Q: The target is a bacterial NAD-dependent epimerase/dehydratase family protein.

Target sequence: MSRILVTGATGKLGKTVIETLLKKMPANQIVALVRDEAKAADFKAKGVDIRFGDYDDRSSLDRAMQGAEKVLLISGGNAKNGLEQHQNVVDAAKQAGVKCMAYTSRCLKDRNTLGL

Starting antibody Fv, each chain numbered sequentially: VH: EVQLQESGPSLVKPSQTLSLTCSVTGDSVTRNYWSWIRKFPGNKLEYMGYIYHNGNTYYHPSLKSRISITRDTSKNQYYLQLNSVTTEDTATYYCARNKGYYWGQGTSVTVSS VL: DIVLTQSPATLSVTPGDSVSLSCRASQSVDDYLHWYQQKSHESPRLLIKYARNLQSGIPSRFSGSGSGTDFTLSINSVETEDFGMYFCQQGYEYPLTFGGGTKLEIK

Co-folded model of the target and the binder:
């Protein structure tokens, strides 16, 4: 069975994505990447695999990506250095052998990501 | 467990180039980004820059004309070069993983004639 | 550049006291605020990431709070091993910057 890792899992869009996935697939096939595991307690109670990942810590992402087949990268766009953070996620997914990535663009807060 | 160790001269003359080495164990310089941070007399900290695992660099704007950060993946080391030093570059120099999540022991460098 | 102002500059306390250290940013850094401890003759050690995320191996008497521009590091019942320098750092915008530090010293 495919395992889908969702970044930004405790944000508004991330929560909606995980809630939608829970309607369509087993909870144990969903990995929620979070900076603070306590904020994902509701998802953990539902059987979602909660993994710590700091976008500024590549090693944390390498650990989190183990066993993931697909990654949904939800752009947060909060920090002005967010391009390096996303590059870390992409590189960790590539190293882990992730077969498929999807990217959601943040549309209005970061002029450097216009058109994404 | 990650360990970072700075090495290099403790005394450099004005106008010369300061060259420091960071030796990394417990992780690879081909992952994460690797920073240089310095602490001036009086406890002021300055984030000098980093090298990203793909070789891309970031440098503090005030240092951009004088600084170079490089690496040697076969030795698992990365380096600081700071050209044209003055007495104002006297500081303790630290290597650090990422934004400063893990620091080396630091090496004291004095710039004096 | 984002300026981080730490106060007080020095805080003299007796072991067992509870203390709060302030860090104020010149503009919002959201929750991209990290706290470090540096004891005498040691390198800085990361205590808290992202305003409130206590790092592994750091005693639970340490906690962080705040977002935006006003941040606090709290130490409940200071122990003798806690004396030293405390720095905040913003990770929001380059150049990354540090506060001037608070010295926690024995009374």
């Amino acid at each position: 069975m495919s395992r889908i890792l969702v970044t930004g899992a405790t944000g508004k869009l991330g929560k909606t994505v995980i809630e939608t996935l829970l309607k369509k697939m087993p909870a144990n096939q969903i990995v929620a990447l979070v900076r603070d595991e306590a904020k994902a307690a509701d998802f953990k109670a539902k059987g979602v695999d909660i993994r710590f990942g700091d976008y500024d810590d590549r090693s944390s992402l390498d650990r989190a990506m183990q066993g993931a087949e697909k990654v949904l990268l939800i752009s947060g766009g909060n920090a002005k250095n967010g391009l390096e953070q996303h590059q870390n996620v992409v590189d960790a997914a590539k190293q882990a052998g992730v077969k498929c990535m999807a990217y959601t663009s943040r549309c209005l807060k970061d002029r450097n990501t216009l058109g994404l | 467990e990650v360990q970072l160790q700075e090495s290099g001269p403790s005394l450099v003359k004005p106008s010369q180039t300061l060259s420091l080495t960071c030796s990394v164990t417990g992780d690879s310089v081909t992952r994460n980004y690797w920073s240089w941070i310095r602490k001036f007399p009086g406890n002021k900290l300055e984030y000098m820059g980093y090298i990203y695992h793909n070789g891309n660099t970031y440098y503090h704007p005030s240092l951009k004309s004088r600084i170079s950060i490089t690496r040697d993946t076969s030795k698992n080391q990365y380096y600081l070069q700071l050209n044209s030093v003055t007495t104002e570059d006297t500081a303790t120099y630290y290597c650090a993983r990422n934004k400063g999540y893990y620091w080396g022991q630091g090496t004291s460098v004095t710039v004096s004639s | 550049d984002i300026v981080l102002t730490q106060s007080p500059a020095t805080l003299s306390v007796t072991p067992g006291d509870s203390v709060s250290l302030s860090c104020r940013a010149s503009q919002s850094v959201d929750d991209y605020l990290h706290w470090y401890q540096q004891k005498s003759h040691e390198s800085p050690r990361l205590l808290i990431k992202y305003a409130r995320n206590l790092q592994s191996g750091i005693p639970s008497r340490f906690s962080g709070s705040g977002s935006g521009t006003d941040f606090t590091l709290s130490i409940n019942s200071v122990e003798t091993e806690d004396f030293g320098m405390y720095f905040c750092q913003q990770g929001y915008e380059y150049p990354l910057t540090f506060g001037g530090g608070t010295k926690l010293e024995i009374k």

A: Every structure and effect on binding here is a computational prediction, not a measurement.

Q: Does VL Tyr32Ala/Tyr50Asn hurt binding?

A: Yes, predicted binding falls sharply. In CDR-L1, Tyr32 packs against target Asn78 and Ala79; in CDR-L2, Tyr50 lies against target Arg35 and Asp54 and hydrogen-bonds to the latter. Losing both rings probably removes too much surface, though the mutant has no reliable placement to inspect.

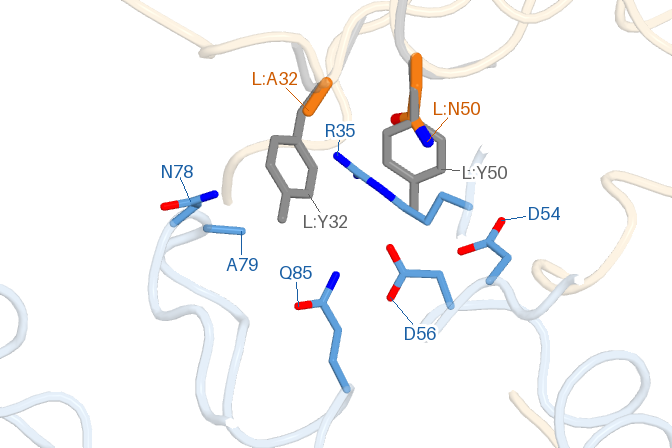
VL Tyr32Ala/Tyr50Asn near target Arg35, Asp54 and Asn78, with old side chains gray, new ones orange and target residues blue. Each close-up shows one of several predicted models, with close polar atoms joined by dashes; a bond that most other predictions lack is treated as absent in the text.

Q: Judge VH Tyr52Arg/VL Tyr92Arg: does binding drop?

A: Yes, steeply in the prediction. VH Tyr52, in CDR-H2, rests on target Gln87 and Asn88, hydrogen-bonding to Asn88. VL Tyr92, in CDR-L3, follows the target loop from Asn78 to Lys80. Flexible arginines may replace these rings poorly, and one could repel target Lys80.

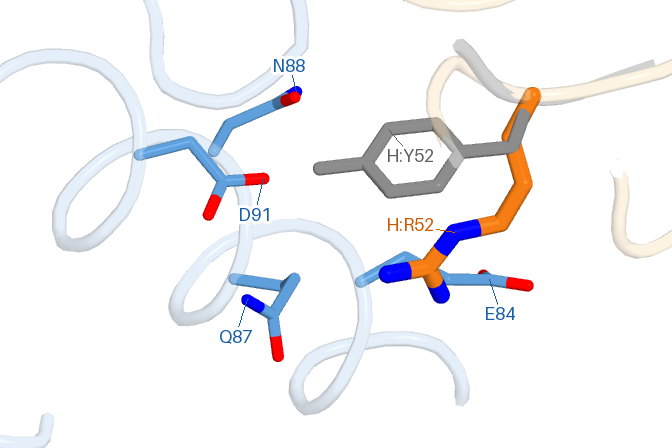
VH Tyr52Arg near target Glu84, Gln87, Asn88 and Asp91.

Q: Following VL Gly91Leu, how does binding compare with the incumbent's?

A: It is predicted to be far worse. This CDR-L3 glycine only grazes target Asn81, so lost contacts explain little. Leucine may crowd the interface or distort the loop.

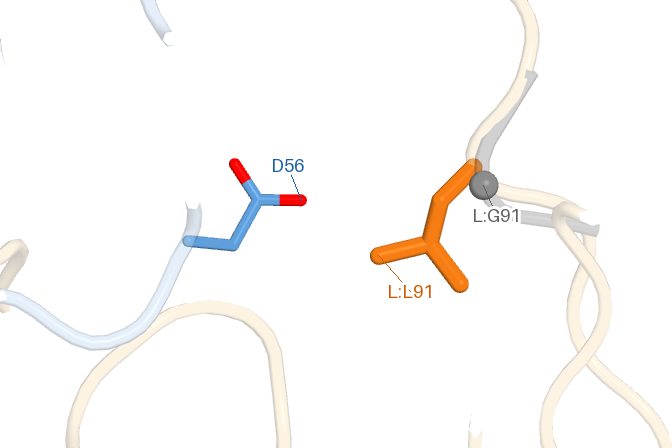
VL Gly91Leu near target Asp56.

Q: Does VL Lys49Trp bind less well than the incumbent?

A: Yes, much less well, by prediction. This framework lysine forms a salt bridge with target Asp54. Tryptophan removes the charge and adds a broad ring that may not fit; no dependable pose emerges.

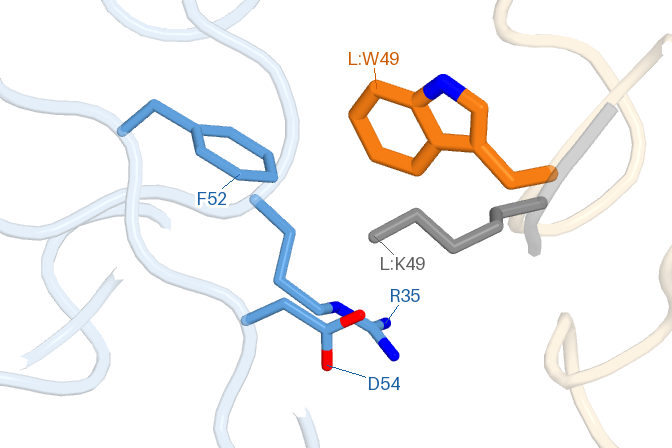
VL Lys49Trp near target Arg35, Phe52 and Asp54.

Q: Is VL Tyr32His/Asn53Asp likely to make the antibody stickier?

A: No, likely far less sticky. Histidine offers less surface to target Asn78 and Ala79. Asn53, in CDR-L2, hydrogen-bonds to the backbone of target Arg35, whereas aspartate cannot donate a hydrogen bond and brings negative charge near target Glu37. Either edit could be responsible.

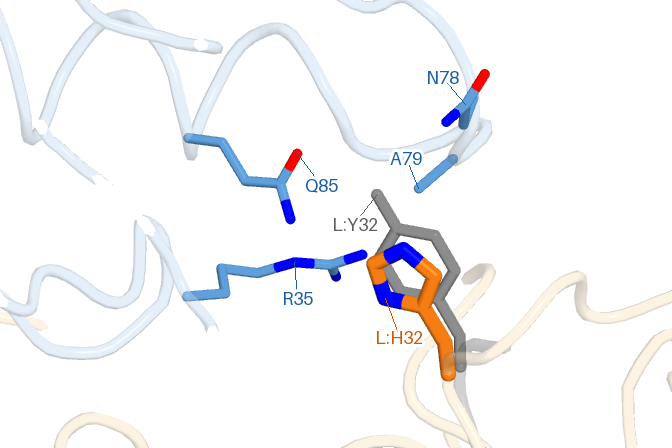
VL Tyr32His near target Arg35, Asn78 and Ala79.

Q: Does VH Tyr52Phe/VL Asn53Arg loosen the hold on the target?

A: No, the modelled hold becomes firmer, and this mutant becomes the incumbent. VH Phe52 gives up the hydrogen bonds to target Asn88 but packs along the helix at Glu84, Gln87 and Asn88. VL Arg53 trades its backbone hydrogen bond for a salt bridge to target Glu37 and packing on target Phe52.

Nearby, VL Arg52 leaves the like charge of target Lys39 and pairs with Asp36, and VL Tyr32 gains contact with target Arg35. VH His53 and Tyr101 lose packing on target Asp91 and Asp56, respectively. Better charge matching is a plausible cause, but the edits share the credit.

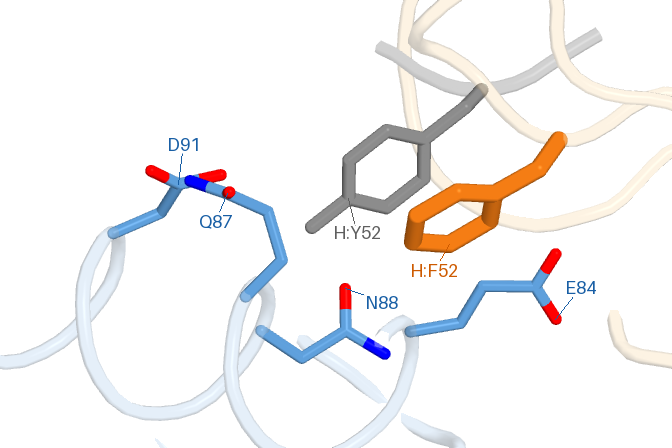
VH Tyr52Phe near target Glu84, Gln87 and Asn88.

Q: Does VL Asp31Gly hurt binding?

A: Yes, it is predicted to hurt badly. Asp31, in CDR-L1, forms a salt bridge with target Arg35. Glycine removes that pairing and may also make the loop floppier.

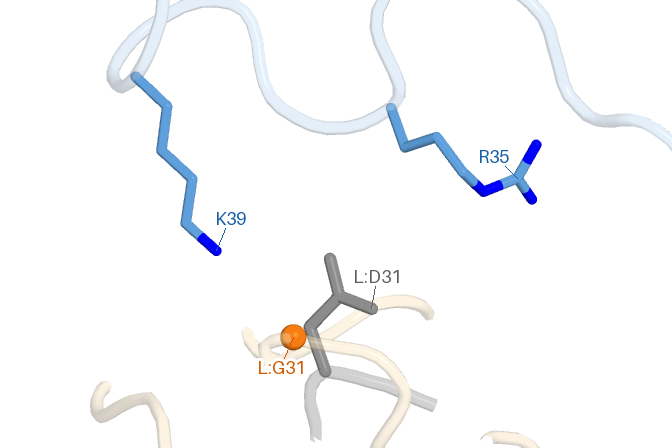
VL Asp31Gly near target Arg35 and Lys39.

Q: With VH Tyr33Phe/VL Arg53Asn, does binding drop?

A: Yes, computed binding drops. In CDR-H1, Phe33 keeps tyrosine's packing on target Asp56 and Glu84 but loses the hydrogen bond to Asp56. VL Asn53 returns to the target Arg35 backbone, giving up Glu37 and Phe52. Both losses may contribute.

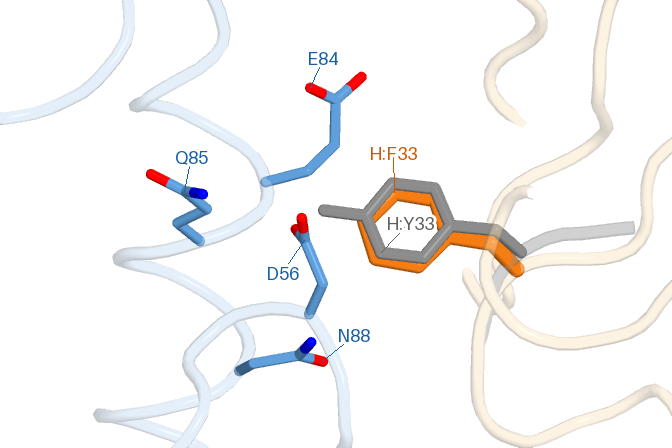
VH Tyr33Phe near target Asp56, Glu84 and Asn88.

Q: How does VL Asp30Tyr/Glu93Asn compare with the incumbent?

A: Its predicted binding is much worse. Asp30, in CDR-L1, also pairs with target Arg35, while Glu93, in CDR-L3, lies against target Lys80. Removing two acids that face basic residues probably weakens the attraction.

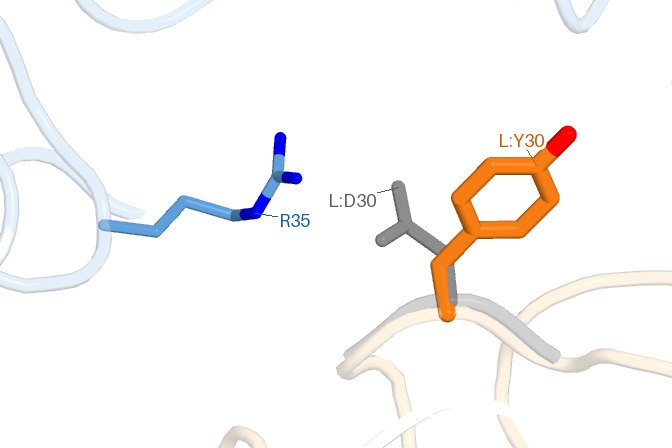
VL Asp30Tyr near target Arg35.

Q: Does VL Tyr50Val/Tyr94Asp bind less well?

A: Yes, far less well in the prediction. Valine is probably too short to reproduce Tyr50's contacts with target Arg35 and Asp54. In CDR-L3, Asp94 replaces a ring resting on target Asn81 with a charge near target Glu84. The mutant's placement is too uncertain to apportion blame.

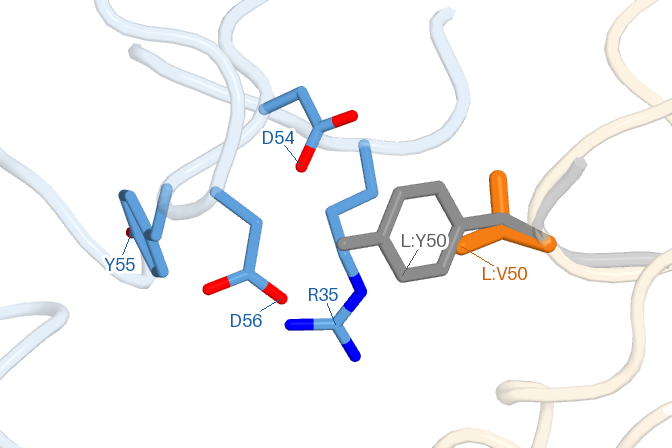
VL Tyr50Val near target Arg35, Asp54 and Asp56.

Q: Is VL Arg53Phe/Tyr94Ala likely to be stickier?

A: No, likely much less sticky. Phenylalanine might still meet target Phe52, but cannot form a salt bridge with Glu37. Alanine removes the ring that covers target Asn81. Either loss could matter.

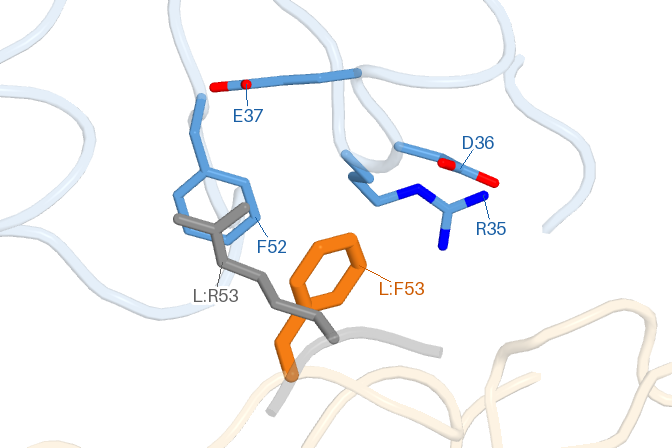
VL Arg53Phe near target Glu37 and Phe52.

Q: Does VL Arg52Ser weaken the hold?

A: Yes, the predicted hold is greatly reduced. This CDR-L2 arginine pairs with target Asp36 in the incumbent. Serine is short and neutral, so the result suggests that the salt bridge matters.

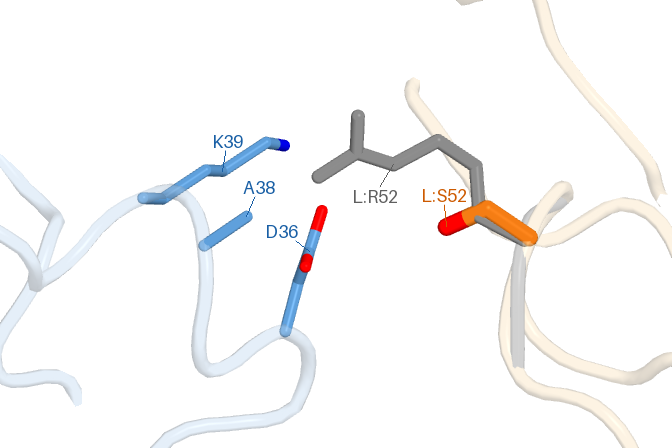
VL Arg52Ser near target Asp36 and Lys39.

Q: Does VL Lys49Ile hurt binding?

A: No, predicted binding is essentially unchanged, and the incumbent stays. Lysine now bridges target Asp54 and Asp57, whereas isoleucine only brushes target Phe52 and Asp54. The charge seems dispensable, which points to bulk or shape as tryptophan's earlier problem, although that edit was made in the starting design.

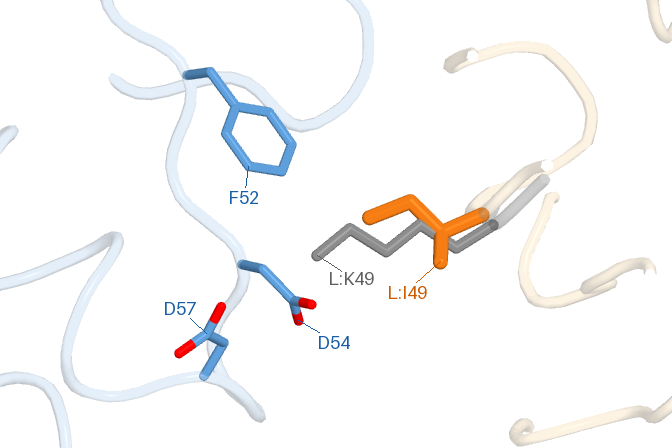
VL Lys49Ile near target Phe52, Asp54 and Asp57.

Q: Judge VH Asn98Ile: does binding fall?

A: No, it climbs in the prediction, making this the incumbent. In CDR-H3, Asn98 makes only glancing contact with target Asp56 and Asp57, while isoleucine packs against both. Even beside acidic residues, filling space with a nonpolar side chain can apparently beat a loosely engaged polar one.

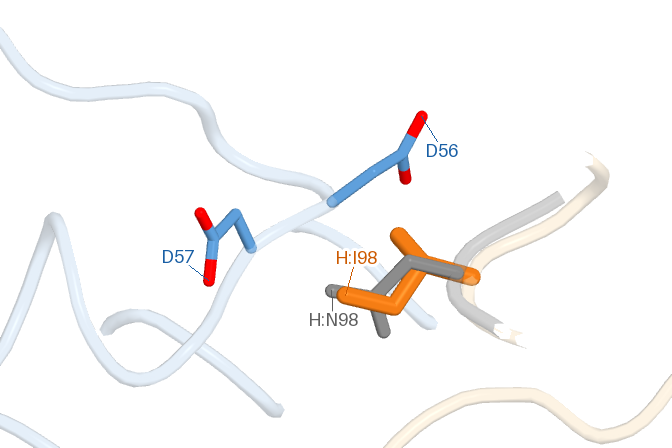
VH Asn98Ile near target Asp56 and Asp57.

Q: Following VL Tyr50Phe, how does binding compare?

A: It is predicted to be far worse than the incumbent's. Phenylalanine keeps the ring but lacks the hydroxyl that hydrogen-bonds to target Asp54. That bond may matter in this setting, though there is no trustworthy pose to confirm it.

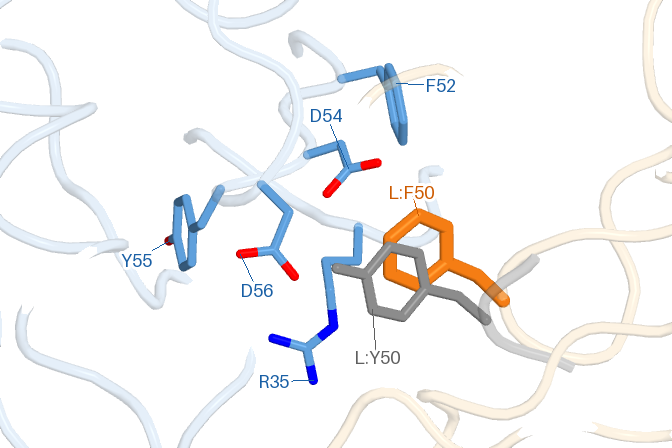
VL Tyr50Phe near target Arg35, Phe52 and Asp54.

Q: Does VH Gly100Ala/VL Tyr50Phe bind less well than the incumbent?

A: No, it is predicted to bind better, and becomes the incumbent. VL Phe50 loses the hydrogen bond but packs on target Arg35, Asp54 and now Phe52. VH position 100, in CDR-H3, has no steady target contact as either residue, yet alanine is the only difference from the previous mutant. Contacts do not explain this reversal; alanine may steady the loop or its fit against VL.

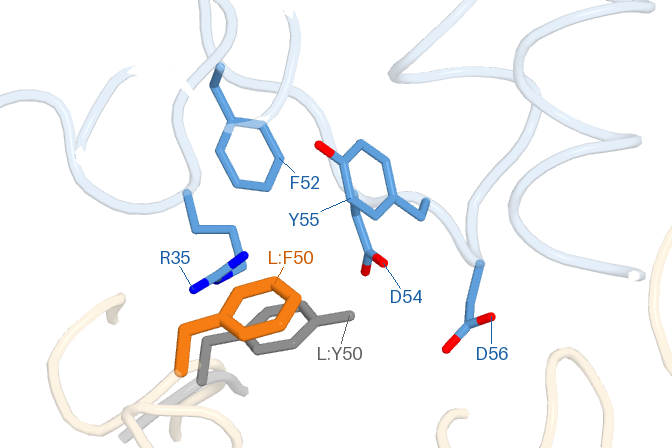
VL Tyr50Phe near target Arg35, Phe52 and Asp54.

Q: Is VL Phe50Tyr/Arg53Asn likely to make it stickier?

A: No, likely less sticky. Tyr50 regains its hydrogen bond to target Asp54, and Asn53 its bond to the target Arg35 backbone. But both lose target Phe52, and two salt bridges go: VL position 53 to target Glu37 and VL Asp30 to target Arg35. The restored hydrogen bonds apparently do not compensate.

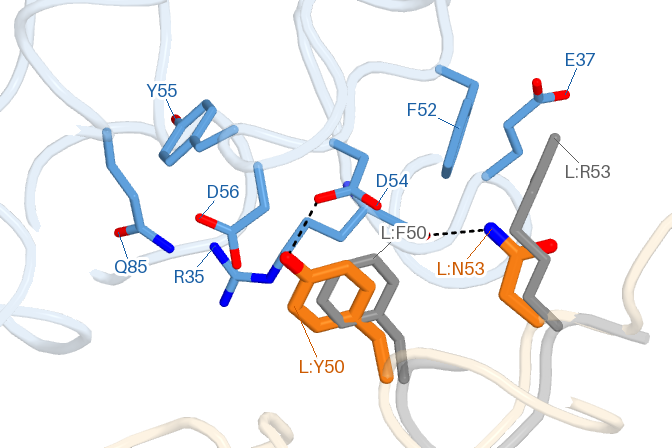
VL Phe50Tyr/Arg53Asn near target Arg35, Glu37, Phe52 and Asp54.

Q: Which design is best overall?

A: The one carrying VH Tyr52Phe/Asn98Ile/Gly100Ala and VL Tyr50Phe/Asn53Arg. It has a confidently modelled interface and is predicted to bind far better than the start.

Final sequence: VH: EVQLQESGPSLVKPSQTLSLTCSVTGDSVTRNYWSWIRKFPGNKLEYMGYIFHNGNTYYHPSLKSRISITRDTSKNQYYLQLNSVTTEDTATYYCARIKAYYWGQGTSVTVSS VL: DIVLTQSPATLSVTPGDSVSLSCRASQSVDDYLHWYQQKSHESPRLLIKFARRLQSGIPSRFSGSGSGTDFTLSINSVETEDFGMYFCQQGYEYPLTFGGGTKLEIK

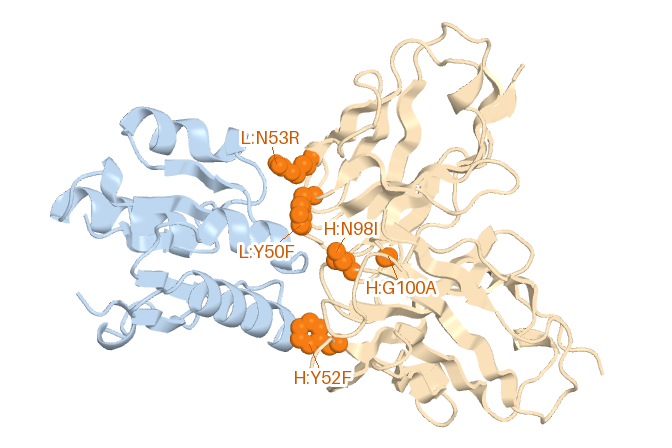
The final complex, target pale blue and antibody pale orange, with side chains that differ from the start as orange spheres.

Q: What does this target want from a binder?

A: The predictions favor matched charges on VL: Asp30 and Asp31 facing target Arg35, Glu93 facing target Lys80, and Arg52 and Arg53 facing target Asp36 and Glu37. Asp31 and Arg52 have the clearest support, each having been changed alone.

They also favor rings at VL 32, 50 and 94, covering target Arg35, Phe52, Asn78 and Asn81, and VH Phe52 against the target helix. Around target Asp54, Asp56 and Asp57, VH Tyr33 and Tyr101 supply hydrogen bonds, Lys99 a salt bridge and Ile98 close packing.

They argue against leucine at VL 91, tryptophan at VL 49, and replacing interface tyrosines with small or charged residues, though those replacements all come in pairs. VL Phe50 is favored only alongside VH Ala100, so a residue with no steady target contact can decide whether another edit helps.